The target is an IclR-type helix-turn-helix domain-containing protein from Alphaproteobacteria. Its site is mostly helical, bordered by loops and strand residues, and the binder is an antibody Fv with a heavy and a light chain.

Target sequence: MSNKQILEHASAYFKSNFPKLEAEAIICFLVFMDLGDGASVGDVARGVGMTEPGCYHFLTQLTGGSGVAAGVGLVSFENAGGGKTLLHMTDLGQSASDAVQQSFG

Starting design: VH: QVQLQQSGPELVKPGASVKMSCKASGYSFIGHALGWVKQRTGQGLEWIGEIFPIVDIAYYNEKFKDKATLTADKSSNTAYMQLSSLTSEDSAVYFCARHSEASYHSLAYWGQGTTVTVSS VL: DIELTQSPASLSASVGETVTITCRASGNAGIYLAWYQQKQGKSPQLLVYKASNLADGVPSRFSGSGSGTQYSLKINSLQPEDFGSYYCQHGSYQTPLTFGGGTKLEIK

Predicted structure:
Amino acid sequence: MSNKQILEHASAYFKSNFPKLEAEAIICFLVFMDLGDGASVGDVARGVGMTEPGCYHFLTQLTGGSGVAAGVGLVSFENAGGGKTLLHMTDLGQSASDAVQQSFG
Amino acid sequence: QVQLQQSGPELVKPGASVKMSCKASGYSFIGHALGWVKQRTGQGLEWIGEIFPIVDIAYYNEKFKDKATLTADKSSNTAYMQLSSLTSEDSAVYFCARHSEASYHSLAYWGQGTTVTVSS
Amino acid sequence: DIELTQSPASLSASVGETVTITCRASGNAGIYLAWYQQKQGKSPQLLVYKASNLADGVPSRFSGSGSGTQYSLKINSLQPEDFGSYYCQHGSYQTPLTFGGGTKLEIK
């Protein structure tokens, strides 16, 4: 599976289904997909080449869901203590991951 | 409409601490970081740091990490900054500010400022 | 961290003149350069983001340009309300927020 193919399919998928997500938020999600469920915010930040506060700005677009929250609900935060935050796929996030990866077949 | 309402002016003695507030309305408080900026009289702007209320984690400019403490109360949509061990160098206006939706890298929304005067 | 050097530090001009304020970055800032206006006693207001985009409600006589390490804010046909202080600012997902030292624009 080539990174170019994943990026092309991901761009089409997110433009169609979540058109207001910034490109940086999409990149953070793709890196999280590669790292796997339970990855830390620090791990994603290192993977995308961002500072942690920079990464948090984009990851909050991926979290939340209902009410006044701004995020689209693809990922959830878990406070692991000691200033460490872990990331988990929601059901919607898993659906997005599956859809993006199907370009391989 | 995004609004950031800051607490009133503070007159404090050297060596004391002060805690100021920034009450947010018109947007999802937990969905956005809230930043803090210092401006001494007749001087430029300095970034202090920001807090992410959703996870209650703050990040600081190295210059301010031993001076400022950022907290947030999600139930009241209010962010706080405490300044410790005050000196005359801490006399300034302190703004809270929120990043733009159009560009995370810019600050589109600003509070009115809290003036802190440190006097002997 | 990227340091920003603004010039000039202060500037006198008349209503109707055109002025240019510059901001030099110590390293490549890309598009991540913003400009703010601050009138005396007031909070800063965002003028320009991503080097050249005008914020909502900013008059078209303002324009931002530049890339890499050299950026400019141009104000065409100065109006009385344009006098005040101007700051450039950088920050990206890879670098923390920093401000330039400011430029005070005064009426001649």

Residues are numbered sequentially along each chain, not by an antibody scheme. Every structure and binding outcome here comes from computation, and none has been measured.

In the starting design, the heavy chain's CDR-H2 loop lies against target Glu52, Pro53, Tyr56 and His57 and reaches Phe77 and Gly83. CDR-H3 meets target Gly54 and His57, while the light chain's CDR-L3 sits by target Gly49, Met50, Thr51 and Phe58. Each round modifies the current lead, initially this design, and is compared with it.

Is heavy Ile57 to Thr a gain, a loss or neutral for binding?

Prediction: A loss. Ile57, in CDR-H2, rests against target Gly83. Threonine keeps the branched shape but is shorter and polar, which may suit that contact less well. The variant cannot be placed on the target with confidence, so its own contacts are unknown. The starting design remains the lead.

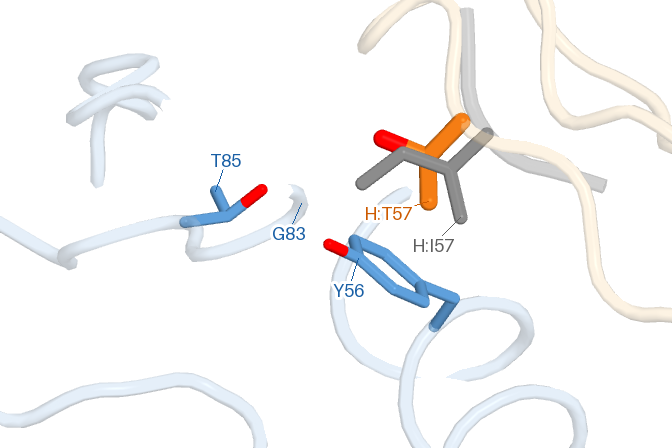
Heavy Ile57 to Thr near target Tyr56, Gly83 and Thr85, with the old side chain gray, the new one orange and target residues blue. In every panel, a dashed line is a polar contact in that particular model; only those that persist from model to model count as bonds in the text.

Is heavy Tyr59 to Phe an upgrade?

Prediction: Yes, an upgrade. Tyr59, also in CDR-H2, packs against target Glu52, Pro53 and Tyr56 and hydrogen bonds to Glu52. Phenylalanine gives up that bond but keeps the packing, and the backbone of heavy Val55 gains a hydrogen bond to target Asn79. The ring seems to be what matters, and the hydroxyl may not repay the cost of shedding its water. Phe59 is carried forward.

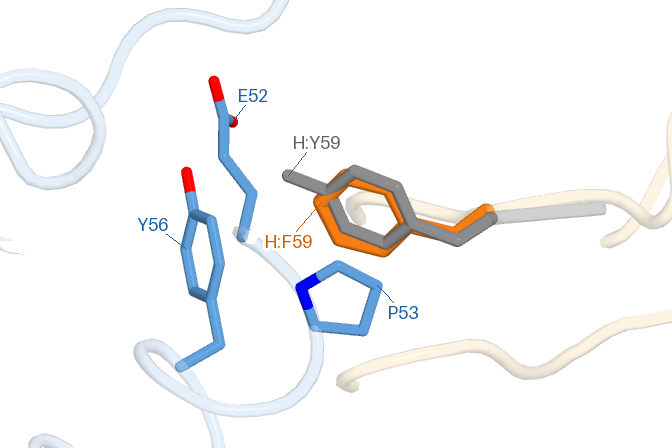
Heavy Tyr59 to Phe beside target Glu52, Pro53 and Tyr56.

How do heavy Ser28 to Thr, Leu34 to Ile, Phe59 to Tyr and Tyr104 to Pro rate together?

Prediction: Harmful, most likely. Tyr59 restores the bond to target Glu52, while heavy Val55 loses its bond to target Asn79. In CDR-H3, Pro104 lies against target His57 and Phe58, where tyrosine met Gly54 and His57. The two CDR-H1 positions make little or no contact. Heavy Glu50 and His99 pick up contacts with target His57, but the set is dropped. Undoing the previous replacement plausibly contributes, though the four effects cannot be separated.

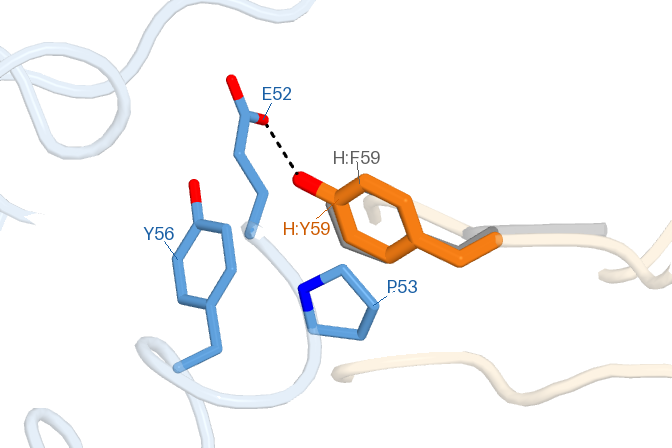
Heavy Phe59 to Tyr with target Glu52, Pro53 and Tyr56.

Briefly, what does heavy Phe59 to Asn do to binding?

Prediction: It impairs it severely. A small polar amide replaces the ring that covers target Glu52, Pro53 and Tyr56, and no reliable binding arrangement emerges. Proline and tyrosine offer good surfaces for an aromatic partner, and asparagine probably cannot cover them. Phe59 stays.

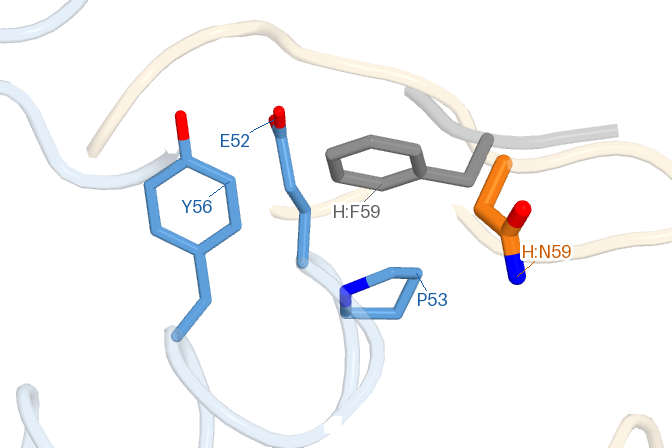
Heavy Phe59 to Asn near target Glu52, Pro53 and Tyr56.

Does the heavy Ile57 to Asn variant bind more tightly than the current lead?

Prediction: No, less tightly. Ile57 now packs against target Tyr56 and Gly83. Asparagine still touches Gly83 and hydrogen bonds to both its backbone and Tyr56, but gives up the packing on Tyr56. Together with the threonine result, this suggests a preference for a nonpolar side chain, even when a polar one finds partners. Ile57 stays.

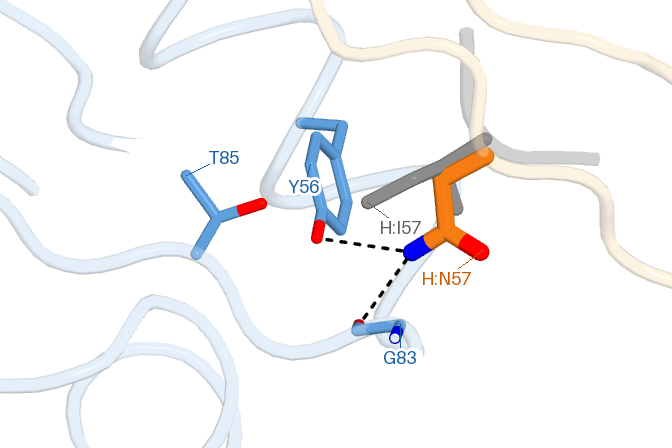
Heavy Ile57 to Asn among target Tyr56, Gly83 and Thr85.

Are heavy Phe59 to Ile and light Tyr93 to His, taken together, a gain, a loss or neutral?

Prediction: A large loss. In the current lead, light Tyr93 of CDR-L3 packs against target Met50 and Phe58, and its backbone hydrogen bonds to Thr51. The variant makes that side chain more polar and removes the ring at heavy 59. Its placement is too uncertain to read contacts from, and either replacement could be responsible. Neither is kept.

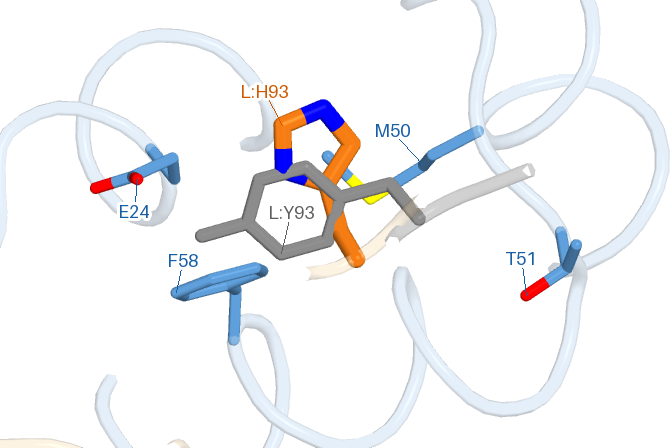
Light Tyr93 to His near target Glu24, Met50, Thr51 and Phe58.

Is heavy Ile57 to Val an upgrade?

Prediction: No, more of a sidegrade. Valine keeps the packing on target Tyr56 and lets go of Gly83. It is almost the same shape as threonine, so the contrast between them points to polarity, more than size, as the problem at this position. The current lead is unchanged.

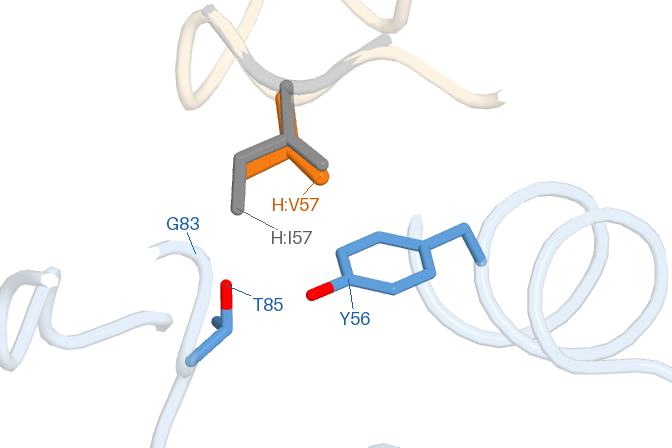
Heavy Ile57 to Val beside target Tyr56, Gly83 and Thr85.

How would you rate heavy Ile30 to Thr, Ile54 to Val, Phe59 to Tyr and Tyr104 to Pro as a set?

Prediction: Probably harmful. Position 30, in CDR-H1, only grazes the target either way. In CDR-H2, the shorter Val54 holds target Phe77 but loses Thr63, and Tyr59 again bonds to target Glu52. Pro104 merely brushes target Glu22 and His57, giving up tyrosine's packing. Heavy Glu50 and His99 gain contacts with target His57, but thinner packing and the returning hydroxyl may outweigh them. The set is dropped.

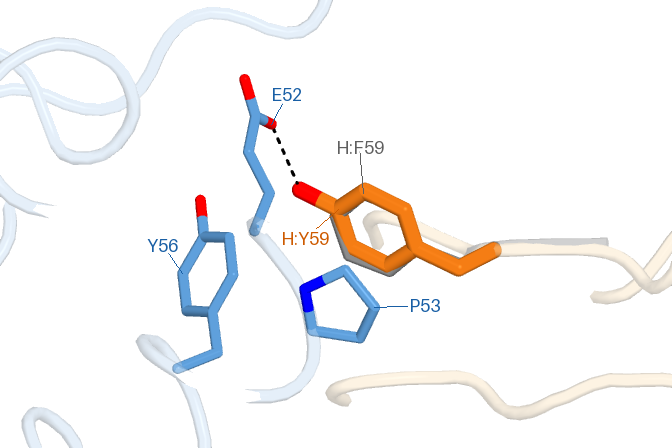
Heavy Phe59 to Tyr next to target Glu52, Pro53 and Tyr56.

In short, how do heavy Phe52 to Tyr, Ile54 to Arg, Phe59 to Leu and Tyr104 to Ala affect binding?

Prediction: They impair it badly. All four alter packing residues, including Phe52, which lies against target Pro53, Tyr56 and His57. Two rings disappear, a third gains a hydroxyl, and a charge replaces the isoleucine on target Thr63 and Phe77. No dependable model of the complex results, and no single cause can be picked out. None is kept.

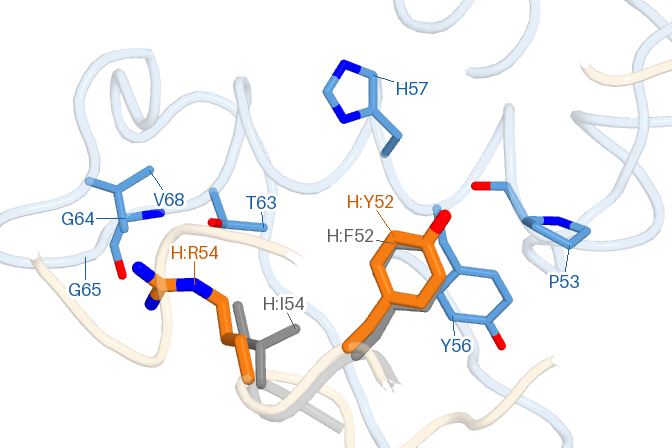
Heavy Phe52 to Tyr and Ile54 to Arg, laid onto the earlier design's pose, near target Pro53, Tyr56, His57 and Thr63.

With heavy His99 to Asp and light Tyr93 to Thr, does the variant bind more tightly than the current lead?

Prediction: Yes, much more tightly. Heavy His99, in CDR-H3, has no stable contact, and aspartate just reaches target His57. Light Thr93 preserves the packing on target Met50 and Phe58 and the backbone bonds to Thr51, so a ring appears unnecessary there. Heavy Tyr104 gains packing on target Phe58 and a hydrogen bond to the Gly54 backbone. The smaller residues may let the loops settle closer, and an acid may suit a neighboring histidine, but the credit is shared. Both are carried forward.

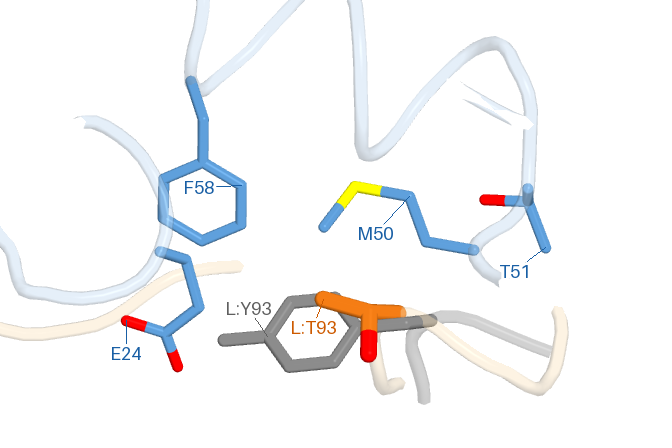
Light Tyr93 to Thr with target Glu24, Met50, Thr51 and Phe58.

Gain, loss or neutral: what do heavy Ile30 to Thr, Ile57 to Val, Tyr104 to Pro and His105 to Phe amount to?

Prediction: A gain. His105, in CDR-H3, has no lasting contact, whereas Phe105 packs against target Gly54 and Phe58. Pro104 keeps His57 and Phe58 but leaves Gly54, so the new ring seems to take over part of tyrosine's job. Glycine, lacking a side chain, lets a ring lie close to the helix. Val57 retains target Tyr56 and Gly83, while Thr30 leaves Gly65 and skims Thr60. Heavy Glu50 bonds to target His57, and heavy Val55 shifts its packing from target Tyr56 to Asn79. No replacement is isolated, and all four enter the current lead.

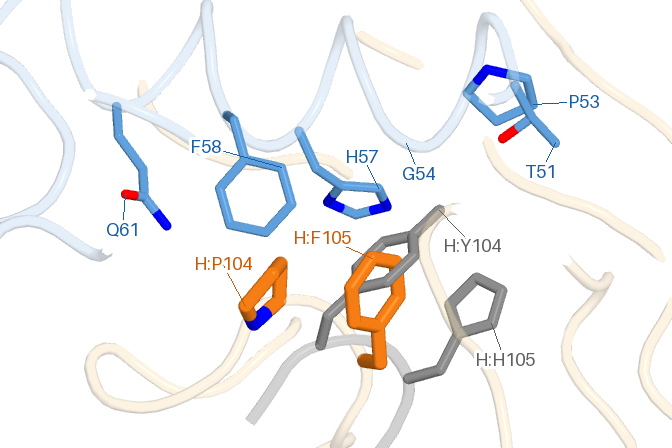
Heavy Tyr104 to Pro and His105 to Phe near target Gly54, His57 and Phe58.

Is the combination of heavy Phe59 to Tyr, heavy Ser103 to Asp, light Thr93 to Ser and light Gln94 to Arg an upgrade?

Prediction: No, a steep downgrade. Light Ser93 keeps the backbone bonds and target Met50 but loses Phe58, perhaps for want of threonine's methyl group. Light Arg94 forfeits glutamine's hydrogen bond to the target Gly49 backbone. Heavy 103 has no steady contact before or after. Heavy Tyr59 bonds to target Glu52, while heavy Val57 comes away from target Tyr56 and Gly83. Several of these changes could contribute, and the set is dropped.

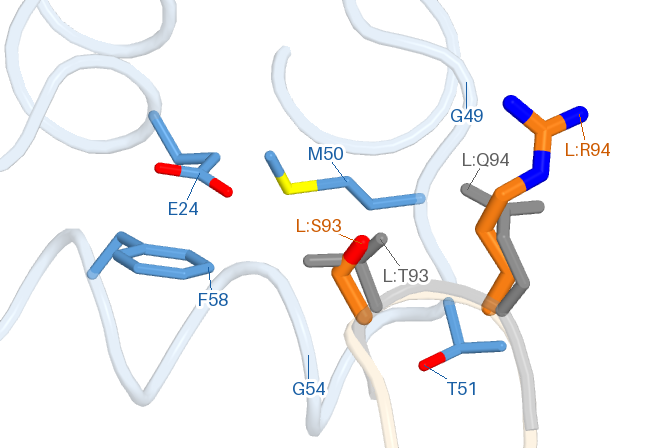
Light Thr93 to Ser and Gln94 to Arg near target Gly49, Met50, Thr51 and Phe58.

How do heavy Ser28 to Leu, Thr30 to His and Phe59 to Tyr rate alongside light Gln94 to Asn?

Prediction: Very harmful, most likely. Heavy Leu28 touches target Gly65 as serine does, His30 makes no stable contact, and Tyr59 bonds to target Glu52. Light Asn94 loses the bond to target Gly49, probably because its amide has a shorter reach. Heavy Ile54 also slips off target Thr63, and heavy Val57 off Tyr56. The blame cannot be divided, and none is kept.

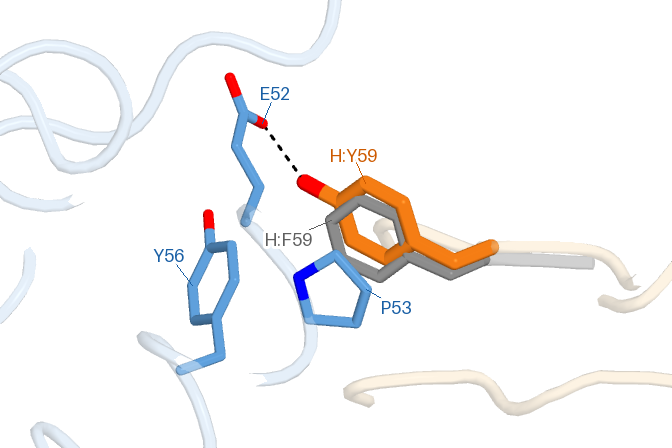
Heavy Phe59 to Tyr against target Glu52, Pro53 and Tyr56.

Briefly, what does heavy Phe59 to Tyr do on its own?

Prediction: It impairs binding. The ring's packing is unchanged, and the hydroxyl bonds to target Glu52. Heavy His32 gains a bond to target Ser66, and heavy Val55 moves its packing from target Asn79 to Tyr56. Despite the added hydrogen bonds, phenylalanine is again preferred and stays. This drop is smaller than in the two preceding rounds, suggesting that other replacements there also do harm.

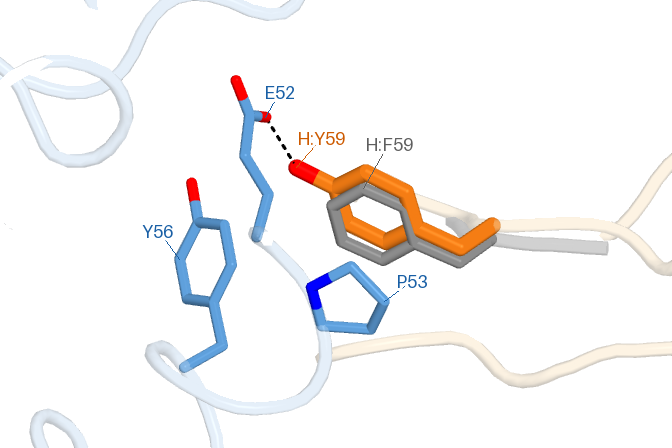
Heavy Phe59 to Tyr alone, beside target Glu52, Pro53 and Tyr56.

Do heavy Phe52 to Tyr and Ile54 to Phe give tighter binding than the current lead?

Prediction: No, far weaker binding. Tyr52 keeps target Tyr56 but trades its packing on Pro53 and His57 for a hydrogen bond to His57. Phe54 keeps target Phe77 and loses Thr63. The bulkier pair may fit this surface poorly, despite new packing by heavy Val55 on target Thr85 and light Tyr32 on target Phe58. Both are dropped.

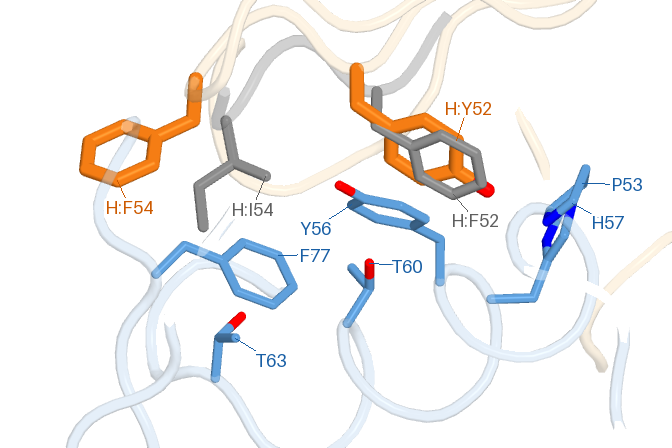
Heavy Phe52 to Tyr and Ile54 to Phe near target Pro53, Tyr56, His57, Thr63 and Phe77.

Are heavy Val55 to Ile, Ala102 to Ser and Phe105 to His, with light Tyr32 to Phe, a gain, a loss or neutral?

Prediction: A large loss. Heavy Ile55 adds packing on target Tyr56 and Thr85 but loses the backbone bond to Asn79. Heavy His105 meets target His57 instead of Gly54 and Phe58, and heavy 102 only brushes target Glu22 either way. In CDR-L1, light Phe32 lacks the hydroxyl that bonds to target Glu24. The extra packing apparently cannot offset these losses, and the set is dropped.

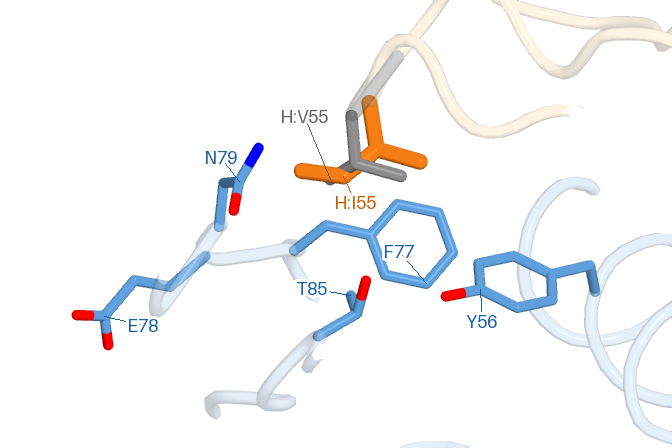
Heavy Val55 to Ile near target Tyr56, Phe77, Asn79 and Thr85.

The best design overall carries heavy Thr30, Val57, Phe59, Asp99, Pro104 and Phe105, with light Thr93. It is predicted to bind far better than the start, through a confidently modelled interface.

Final design: VH: QVQLQQSGPELVKPGASVKMSCKASGYSFTGHALGWVKQRTGQGLEWIGEIFPIVDVAFYNEKFKDKATLTADKSSNTAYMQLSSLTSEDSAVYFCARDSEASPFSLAYWGQGTTVTVSS VL: DIELTQSPASLSASVGETVTITCRASGNAGIYLAWYQQKQGKSPQLLVYKASNLADGVPSRFSGSGSGTQYSLKINSLQPEDFGSYYCQHGSTQTPLTFGGGTKLEIK

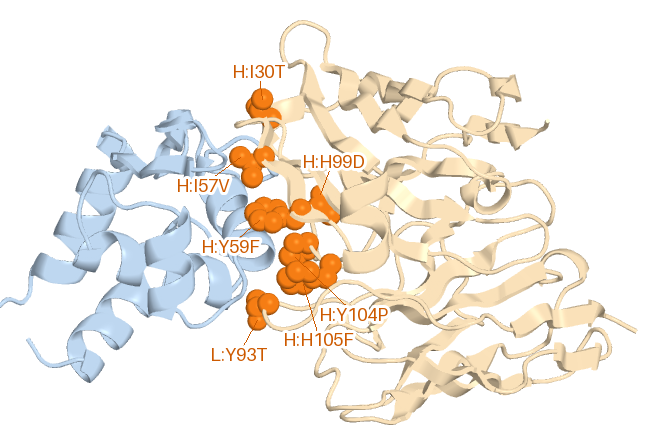
The whole final complex, with the target pale blue, the binder pale orange and side chains that differ from the start as orange spheres.

For this target, the predictions favor nonpolar cover along the helical face. Phenylalanines at heavy 52 and 59 cover target Pro53 and Tyr56, with the preference at 59 shown most directly. Heavy 57 takes isoleucine or valine, while heavy Ile54 and Val55 meet target Phe77. Heavy Pro104 and Phe105 cover target Gly54, His57 and Phe58, and light Thr93 packs against Met50 and Phe58. These last three, like heavy Asp99, are supported only in combination.

The favored design also has well-placed polar contacts. Heavy Glu50 bonds to target His57, light Tyr32 to Glu24, and light Gln94 to the Gly49 backbone. The backbones of heavy Val55 and light Thr93 bond to target Asn79 and Thr51, respectively, and light Lys50 forms a salt bridge with target Glu22.

The predictions argue against polar side chains at heavy 57 and against removing the ring or adding a hydroxyl at heavy 59. With less certainty, they discourage enlarging heavy 52 and 54 together or replacing light Gln94. On this surface, an added hydrogen bond is not enough reason to expect tighter binding.